# Mutations in an antibody Fv modelled against a Herbiconiux PqqD family protein

The target is a PqqD family protein from Herbiconiux, or possibly one domain of it. The site spans several strands, their adjoining loops and a neighbouring helical surface. The binder is a 237-residue antibody Fv, numbered sequentially along each chain. All structures and binding effects here are model predictions, with no experiment behind them.

Target sequence: MTSYRIGPDVAWHRSDDDVAERIAVLDLAEIGAVPFVLEGSAAAIWIAVDEHGSDGADGVLTAVAERFGLEAAEVRDDVRAFLAELVERRLIESSAGPL

Starting design: VH: QVQLVQSGAEVKETGESLNISCKVSGNGFIYHWVSWVRQMPGNGLEWMGRILAVFGLINYRPSFQGHVTISADKSTSTAYLQWRSLKASDTAMYYCARGEDSDDEFYTTSNGLAIWGQGTMVTVSS VL: EIVMTQSPLTLPVTPGAPASISCRSSQSLVNSLGYTLLDWYLQKPGQSPQLLIYLVSKRASGVPDRFSGSGSGTDFTLKISRVEAEDVGVYYCMQSLTLRDFGQGTRLEIK

Here is the predicted structure of the unmutated complex.
């Protein structure tokens, strides 16, 4: 089982002033990096990594699907692709093993 | 659509304090680095430092560390550049600048300083 | 701090002729994701600087296609295929890998 967590050098901020959720993200390990903002399903995936990443991709997928009232199969490919992109960009970490 | 509007020109004497401002119109002030850039008379551009209000992060070029203070006020969407004691060598044009919003959710790399203020001329007589 | 060295410092150009400006960095400008963090700016007389090129070769919005950027690692070039009178000003490269450093500028003049 692969688990996920937000990278140790990643700063992030969840908006609590907006109707629509926004997640600001900054890679502190890259001095040249600029922040970016996640909205919509990307924000939901980020929150699901923070809250359910230890349950692996299935945990994240379940949380995202529930939030939108969808079946896990409907969002699986998009969620897994986004998680892979976040790992590639070193914004989240993945680890194989029992946890 | 986004505009950076700077405070007006200043004529000061050495030893005086000064605070110049850069008001950012439009959405998302806290989510963008705002940089300050100095241009001494007849000289090139010199990046001084930047602030990212959402995280309270400030970076200075080492040569400016301790000589100026960069700050922001989230409620007014305004960045500031401050001196406690001006020197004649502080005579310069000062610009604020920031990048544009990115349409790419995965984009974590600067797309350049696309938006510039009109500049604030500071003249310091000895 | 990364030293950015431009050449030439003054570039007189006949209207309609091509122009080429060199920028060299004291170290590689490639980040951990493979992006090369080099911009070009133009400051026209009496104006604020304006972004021309970012990420070595990408033109900013509204910049004519006669402007092009190229290069890799530590060596970069800005080219203007046909110089027009409105192109007069000082051109700066800037690195954004480790904070920000401008080159010393290249003054383009019409002759």
């Amino acid at each position: 089982m692969t688990s996920y967590r937000i990278g140790p050098d990643v700063a992030w901020h969840r908006s609590d002033d907006d109707v629509a959720e926004r997640i600001a993200v900054l890679d502190l390990a890259e001095i040249g990096a600029v922040p970016f903002v996640l909205e919509g399903s990307a924000a939901a995936i980020w929150i699901a990594v923070d809250e359910h990443g230890s349950d692996g991709a299935d945990g994240v997928l379940t949380a995202v699907a529930e939030r939108f009232g969808l079946e896990a199969a409907e969002v699986r490919d998009d969620v897994r692709a986004f998680l892979a992109e976040l790992v590639e960009r070193r914004l989240i970490e993945s680890s194989a093993g029992p946890l | 659509q986004v505009q950076l509007v700077q405070s007006g020109a200043e004529v000061k004497e050495t030893g005086e304090s000064l605070n110049i401002s850069c008001k950012v119109s439009g959405n998302g002030f806290i989510y963008h680095w705002v940089s300050w850039v100095r241009q001494m008379p007849g000289n090139g551009l010199e990046w001084m430092g930047r602030i990212l209000a959402v995280f309270g992060l400030i970076n200075y070029r080492p040569s400016f560390q301790g000589h100026v203070t960069i700050s922001a006020d989230k409620s007014t969407s305004t960045a500031y550049l401050q001196w406690r004691s001006l020197k004649a060598s502080d005579t310069a044009m000062y610009y604020c600048a920031r990048g544009e919003d990115s349409d790419d959710e995965f984009y974590t790399t600067s797309n350049g300083l696309a938006i510039w203020g009109q500049g604030t001329m500071v003249t310091v007589s000895s | 701090e990364i030293v950015m060295t431009q050449s030439p410092l003054t570039l007189p150009v006949t209207p309609g002729a091509p122009a080429s400006i060199s920028c060299r960095s004291s170290q590689s400008l490639v980040n951990s994701l493979g992006y090369t963090l080099l911009d070009w700016y133009l400051q026209k007389p009496g104006q604020s600087p304006q972004l021309l090129i970012y990420l070595v070769s990408k033109r900013a919005s509204g910049v004519p296609d006669r402007f092009s950027g190229s290069g890799s690692g530590t060596d970069f070039t800005l080219k203007i295929s046909r110089v027009e009178a409105e192109d007069v000003g000082v051109y700066y490269c800037m690195q954004s890998l480790t904070l920000r450093d401008f080159g010393q500028g290249t003054r383009l003049e019409i002759k």

In the starting design, heavy Y31, V54 and F55 lie against the target's strands, and heavy F106 meets helical target residues F82, E85 and R89. Heavy W33, R50 and T108 and light L97 hydrogen-bond to the target backbone from I31 to V34. Each candidate carries one mutation and is compared with the working design, the best so far.

## Heavy T108→P

In silico, this variant's affinity is on par with the starting design's. In CDR-H3, threonine packs against target F36 and shares a backbone hydrogen bond with target V34. Proline, which has no amide hydrogen, keeps the packing but loses the bond. New contacts of heavy F106 with target F36 and heavy Y107 with target V37 may compensate. The mutation is not retained.

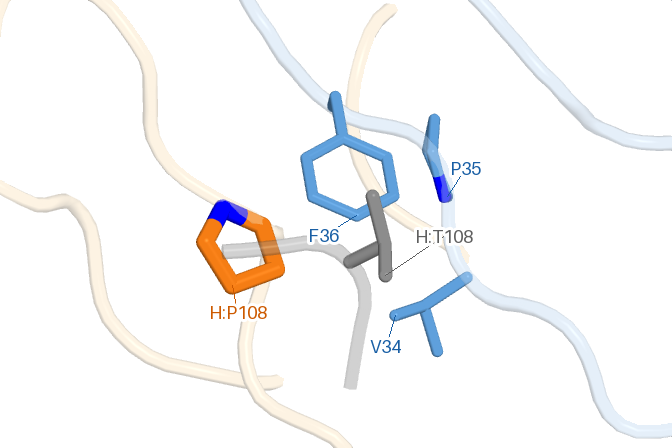
Heavy T108→P near target V34, P35 and F36, with the old binder laid onto the new pose (old side chain gray, new orange, target residues blue). Here and below, any dashes link polar atoms that lie close in one sampled model; a bond that most other predictions lack is treated as absent in the text.

## Heavy Y31→K

Following Y31→K, the complex shows severely impaired predicted binding, and the mutation is discarded. This CDR-H1 tyrosine rests on target R22, A24 and V37, whereas the lysine variant cannot be placed reliably. Losing a broad ring and bringing a positive charge near target R22 may both contribute.

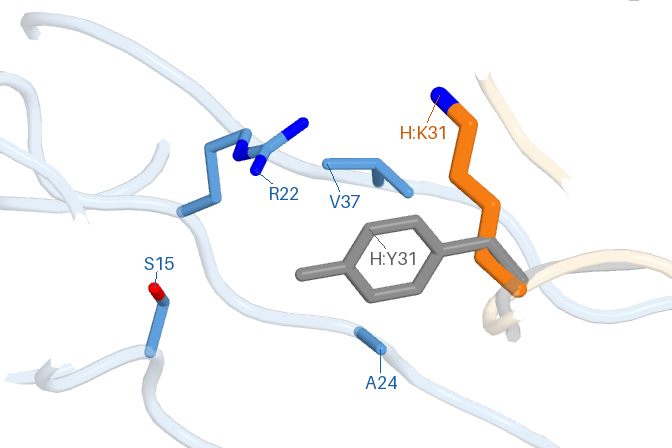
Heavy Y31→K laid onto the earlier pose, with target S15, R22, A24 and V37.

## Heavy L57→V

For L57→V, the model expects binding to fall. The CDR-H2 leucine grazes target L26 and L28, and the shorter valine reaches only L28. Even this marginal hydrophobic cover appears useful, and leucine stays.

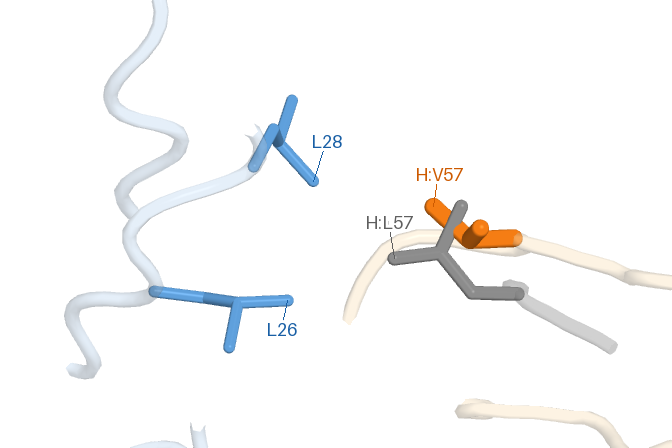
Heavy L57→V beside target L26 and L28.

## Light N31→G

N31→G likely disfavors complex formation and is dropped. The CDR-L1 asparagine brushes target E30, while glycine makes no persistent contact. So small a contact hardly explains the result, and added loop flexibility may play a part.

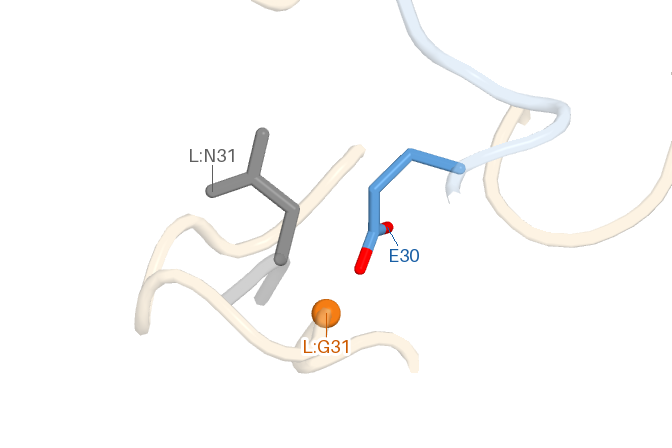
Light N31→G beside target E30.

## Heavy L57→H

In silico, this variant's affinity declines sharply relative to the working design. Leucine's light contact with target L26 and L28 gives way to a complex with no dependable arrangement. A polar ring probably suits these aliphatic neighbours poorly. Taken with valine, this suggests that both reach and hydrophobicity matter, so leucine remains.

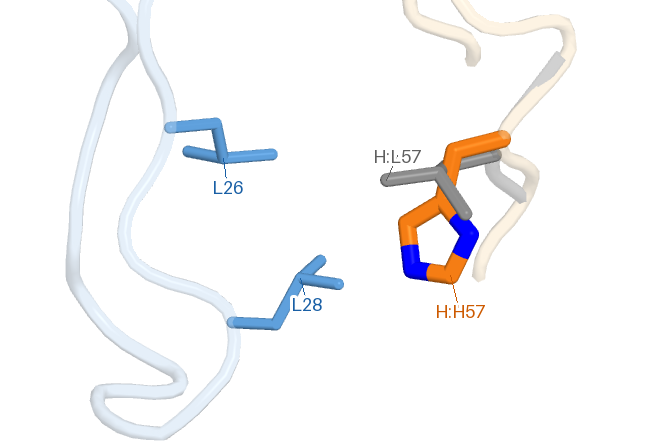
Heavy L57→H beside target L26 and L28.

## Light S32→D

Following S32→D, predicted binding is greatly weakened. The CDR-L1 serine hydrogen-bonds to target E30, but the aspartate variant has no well-defined binding mode. The likely cause is that a hydrogen-bond donor becomes a negative charge facing another carboxylate. Serine is kept.

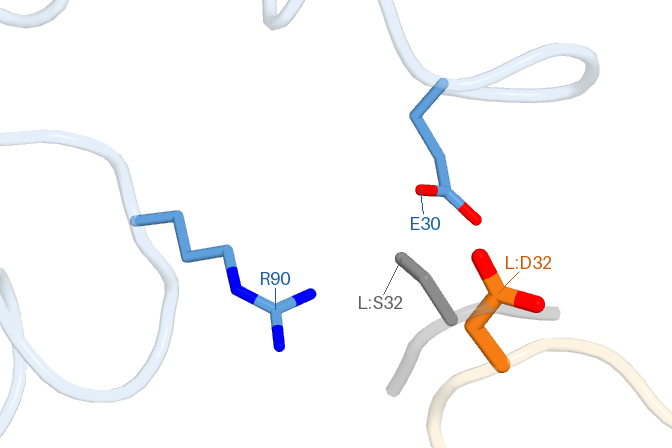
Light S32→D with target E30 and R90.

## Light L99→G

For L99→G, binding is expected to fall. The CDR-L3 leucine packs against target I31, and glycine loses that contact. This probably leaves a hydrophobic loop residue less well covered, and the mutation is set aside.

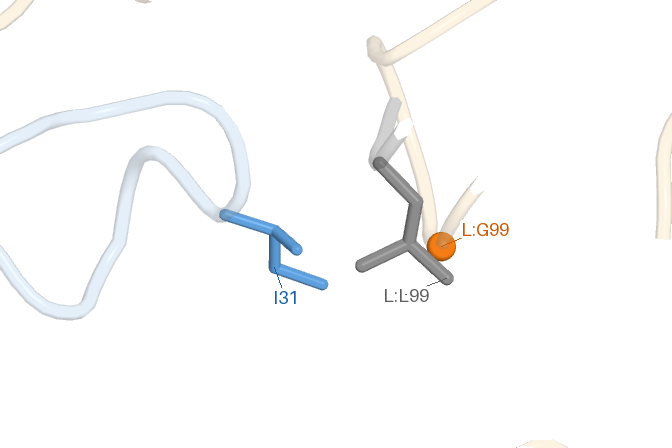
Light L99→G beside target I31.

## Heavy V54→K

V54→K is predicted to strongly disfavor complex formation. The CDR-H2 valine sits against target H13, whereas the lysine variant finds no convincing placement. A long, charged side chain may be hard to fit and solvate so close to the strands. The working design keeps valine.

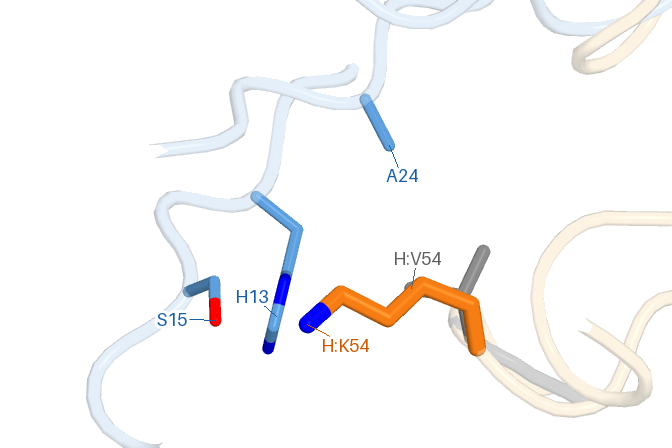
Heavy V54→K laid onto the earlier pose, with target H13, S15 and A24.

## Heavy T109→D

In silico, this variant's affinity declines, so the mutation is not adopted. The CDR-H3 threonine only skims target V34, while aspartate packs against both G32 and V34. The added contact does not explain the loss, though partly burying a carboxylate without a positive partner could.

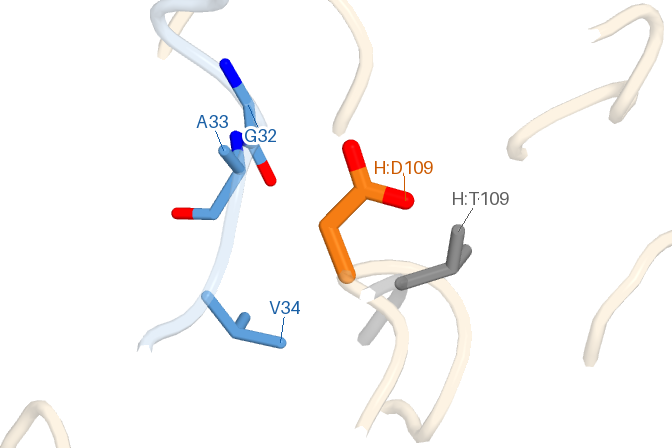
Heavy T109→D with target G32, A33 and V34.

## Heavy R50→I

Following R50→I, the modelled complex shows impaired binding. The CDR-H2 arginine hydrogen-bonds to the backbone of target I31, while isoleucine has no lasting contact. Heavy W33 also shifts its packing from target V34 to P35, and light L99 loses target I31. Arginine seems to help position this target loop, and it stays.

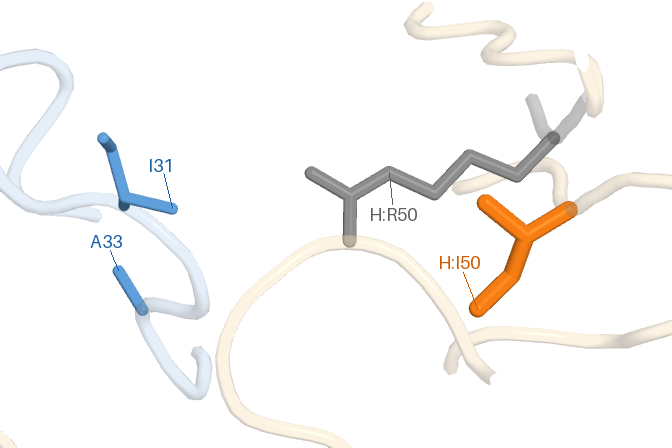
Heavy R50→I with target I31 and A33.

## Light L33→M

For L33→M, the model expects binding to hold. The CDR-L1 leucine grazes target E88 and R89, and methionine grazes R89 and R90. One peripheral nonpolar contact apparently replaces another, and the working design is unchanged.

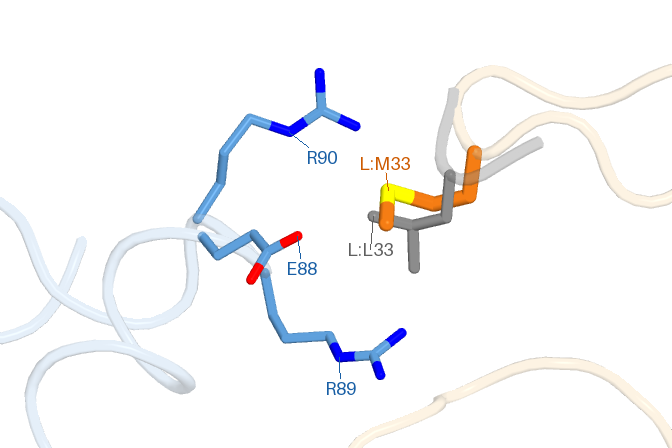
Light L33→M with target E88, R89 and R90.

## Heavy Y31→M

Y31→M likely disfavors complex formation. Of tyrosine's partners, target R22, A24 and V37, methionine keeps only A24. Both replacements here suggest that the broad ring matters, and the milder predicted loss with methionine fits its lack of charge. Tyrosine is retained.

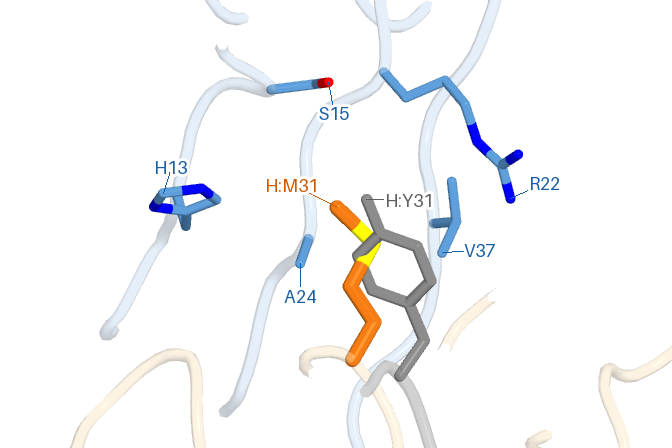
Heavy Y31→M with target H13, S15, R22, A24 and V37.

## Heavy G28→N

In silico, this variant's affinity improves over the working design. The CDR-H1 glycine has no stable target contact, whereas asparagine hydrogen-bonds to target R22. Its neutral amide can accept a bond from arginine, which plausibly adds an anchor beside heavy Y31. This candidate becomes the working design.

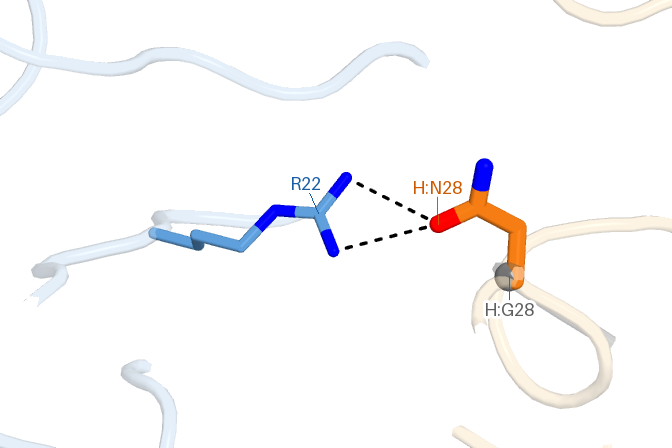
Heavy G28→N beside target R22.

## Light L99→W

Following L99→W, predicted binding is about the same as for the working design, which now carries heavy N28. Leucine packs against target I31, while tryptophan only brushes it. Alongside the glycine result, this suggests that a hydrophobic side chain helps but extra bulk adds nothing. Leucine stays.

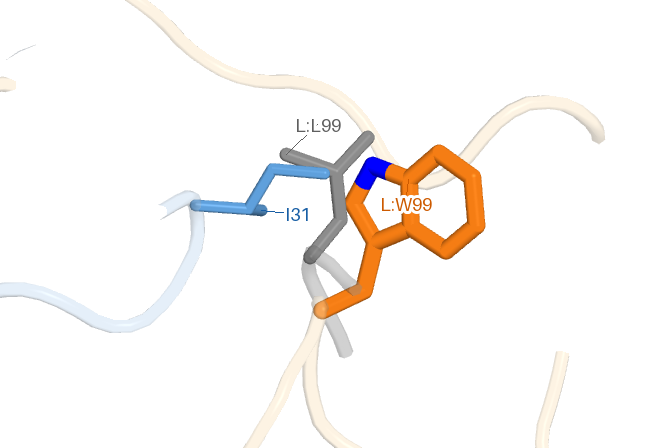
Light L99→W beside target I31.

## Heavy F55→Q

For F55→Q, the model expects binding to fall steeply. The CDR-H2 phenylalanine lies across target A11, W12, H13, A24 and L26, and the glutamine variant cannot be positioned with confidence. A flexible polar side chain is probably a poor substitute on this largely nonpolar patch. The mutation is rejected.

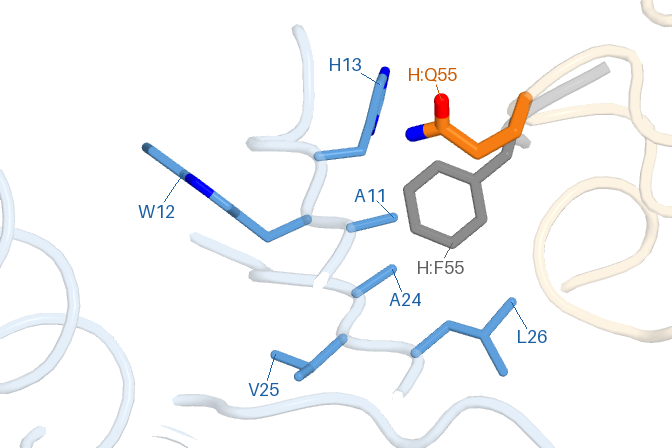
Heavy F55→Q laid onto the earlier pose, with target A11, W12, H13, A24, V25 and L26.

## Heavy T108→E

T108→E likely favors complex formation. In the current working design, unlike the starting one, this threonine has no consistent target contact. Glutamate packs against target V34 and F36 and forms a salt bridge with target R89. Its length appears to let the nonpolar stem cover hydrophobic residues while the carboxylate reaches the arginine.

Elsewhere, the heavy N27 backbone gains a hydrogen bond to target R22, heavy V54 gains packing on target A24, and heavy E105 forms a backbone hydrogen bond with target E39. The salt bridge may therefore be only part of the benefit. The mutation is carried forward.

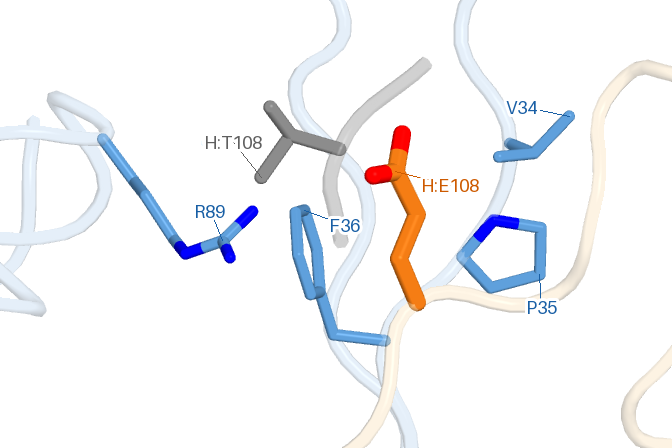
Heavy T108→E with target V34, P35, F36 and R89, the old binder laid onto the new pose.

## The resulting design

The best design combines heavy G28→N and heavy T108→E. It is predicted to bind far better than the starting design, although confidence in its interface is moderate.

Final design: VH: QVQLVQSGAEVKETGESLNISCKVSGNNFIYHWVSWVRQMPGNGLEWMGRILAVFGLINYRPSFQGHVTISADKSTSTAYLQWRSLKASDTAMYYCARGEDSDDEFYETSNGLAIWGQGTMVTVSS VL: EIVMTQSPLTLPVTPGAPASISCRSSQSLVNSLGYTLLDWYLQKPGQSPQLLIYLVSKRASGVPDRFSGSGSGTDFTLKISRVEAEDVGVYYCMQSLTLRDFGQGTRLEIK

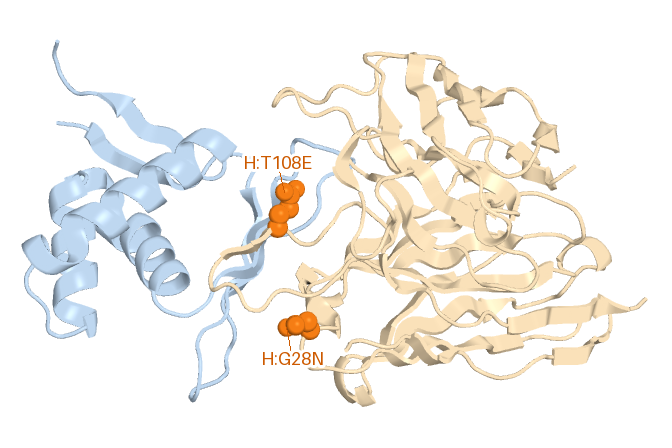
The whole final complex, with the target pale blue, the binder pale orange and side chains that differ from the start as orange spheres.

## What the predictions favor

On the target's strands, the predictions favor aromatic cover: heavy F55 across target A11, W12, H13, A24 and L26, and heavy Y31 over target R22, A24 and V37. Nonpolar heavy V54 and L57 flank this patch. Along the target loop from E30 to V34, they favor a hydrogen-bond donor at light 32, arginine at heavy 50 and a hydrophobic side chain at light 99.

Both gains pair a target arginine with a complementary group: asparagine at heavy 28 for R22, and glutamate at heavy 108 for R89. In the final model, heavy F106 also packs among target F36, L38, F82, L86 and L91, while heavy E105, Y107 and T109 make backbone hydrogen bonds with target E39, V37 and P35. These contacts look important, though their individual contributions are not isolated.

The predictions argue against lysine or polar replacements on the strand patch, aspartate facing target E30 or against target G32 and V34, and trimming side chains that make even light contact, such as heavy L57 and light N31. An added charge appears to help where it meets an opposite one.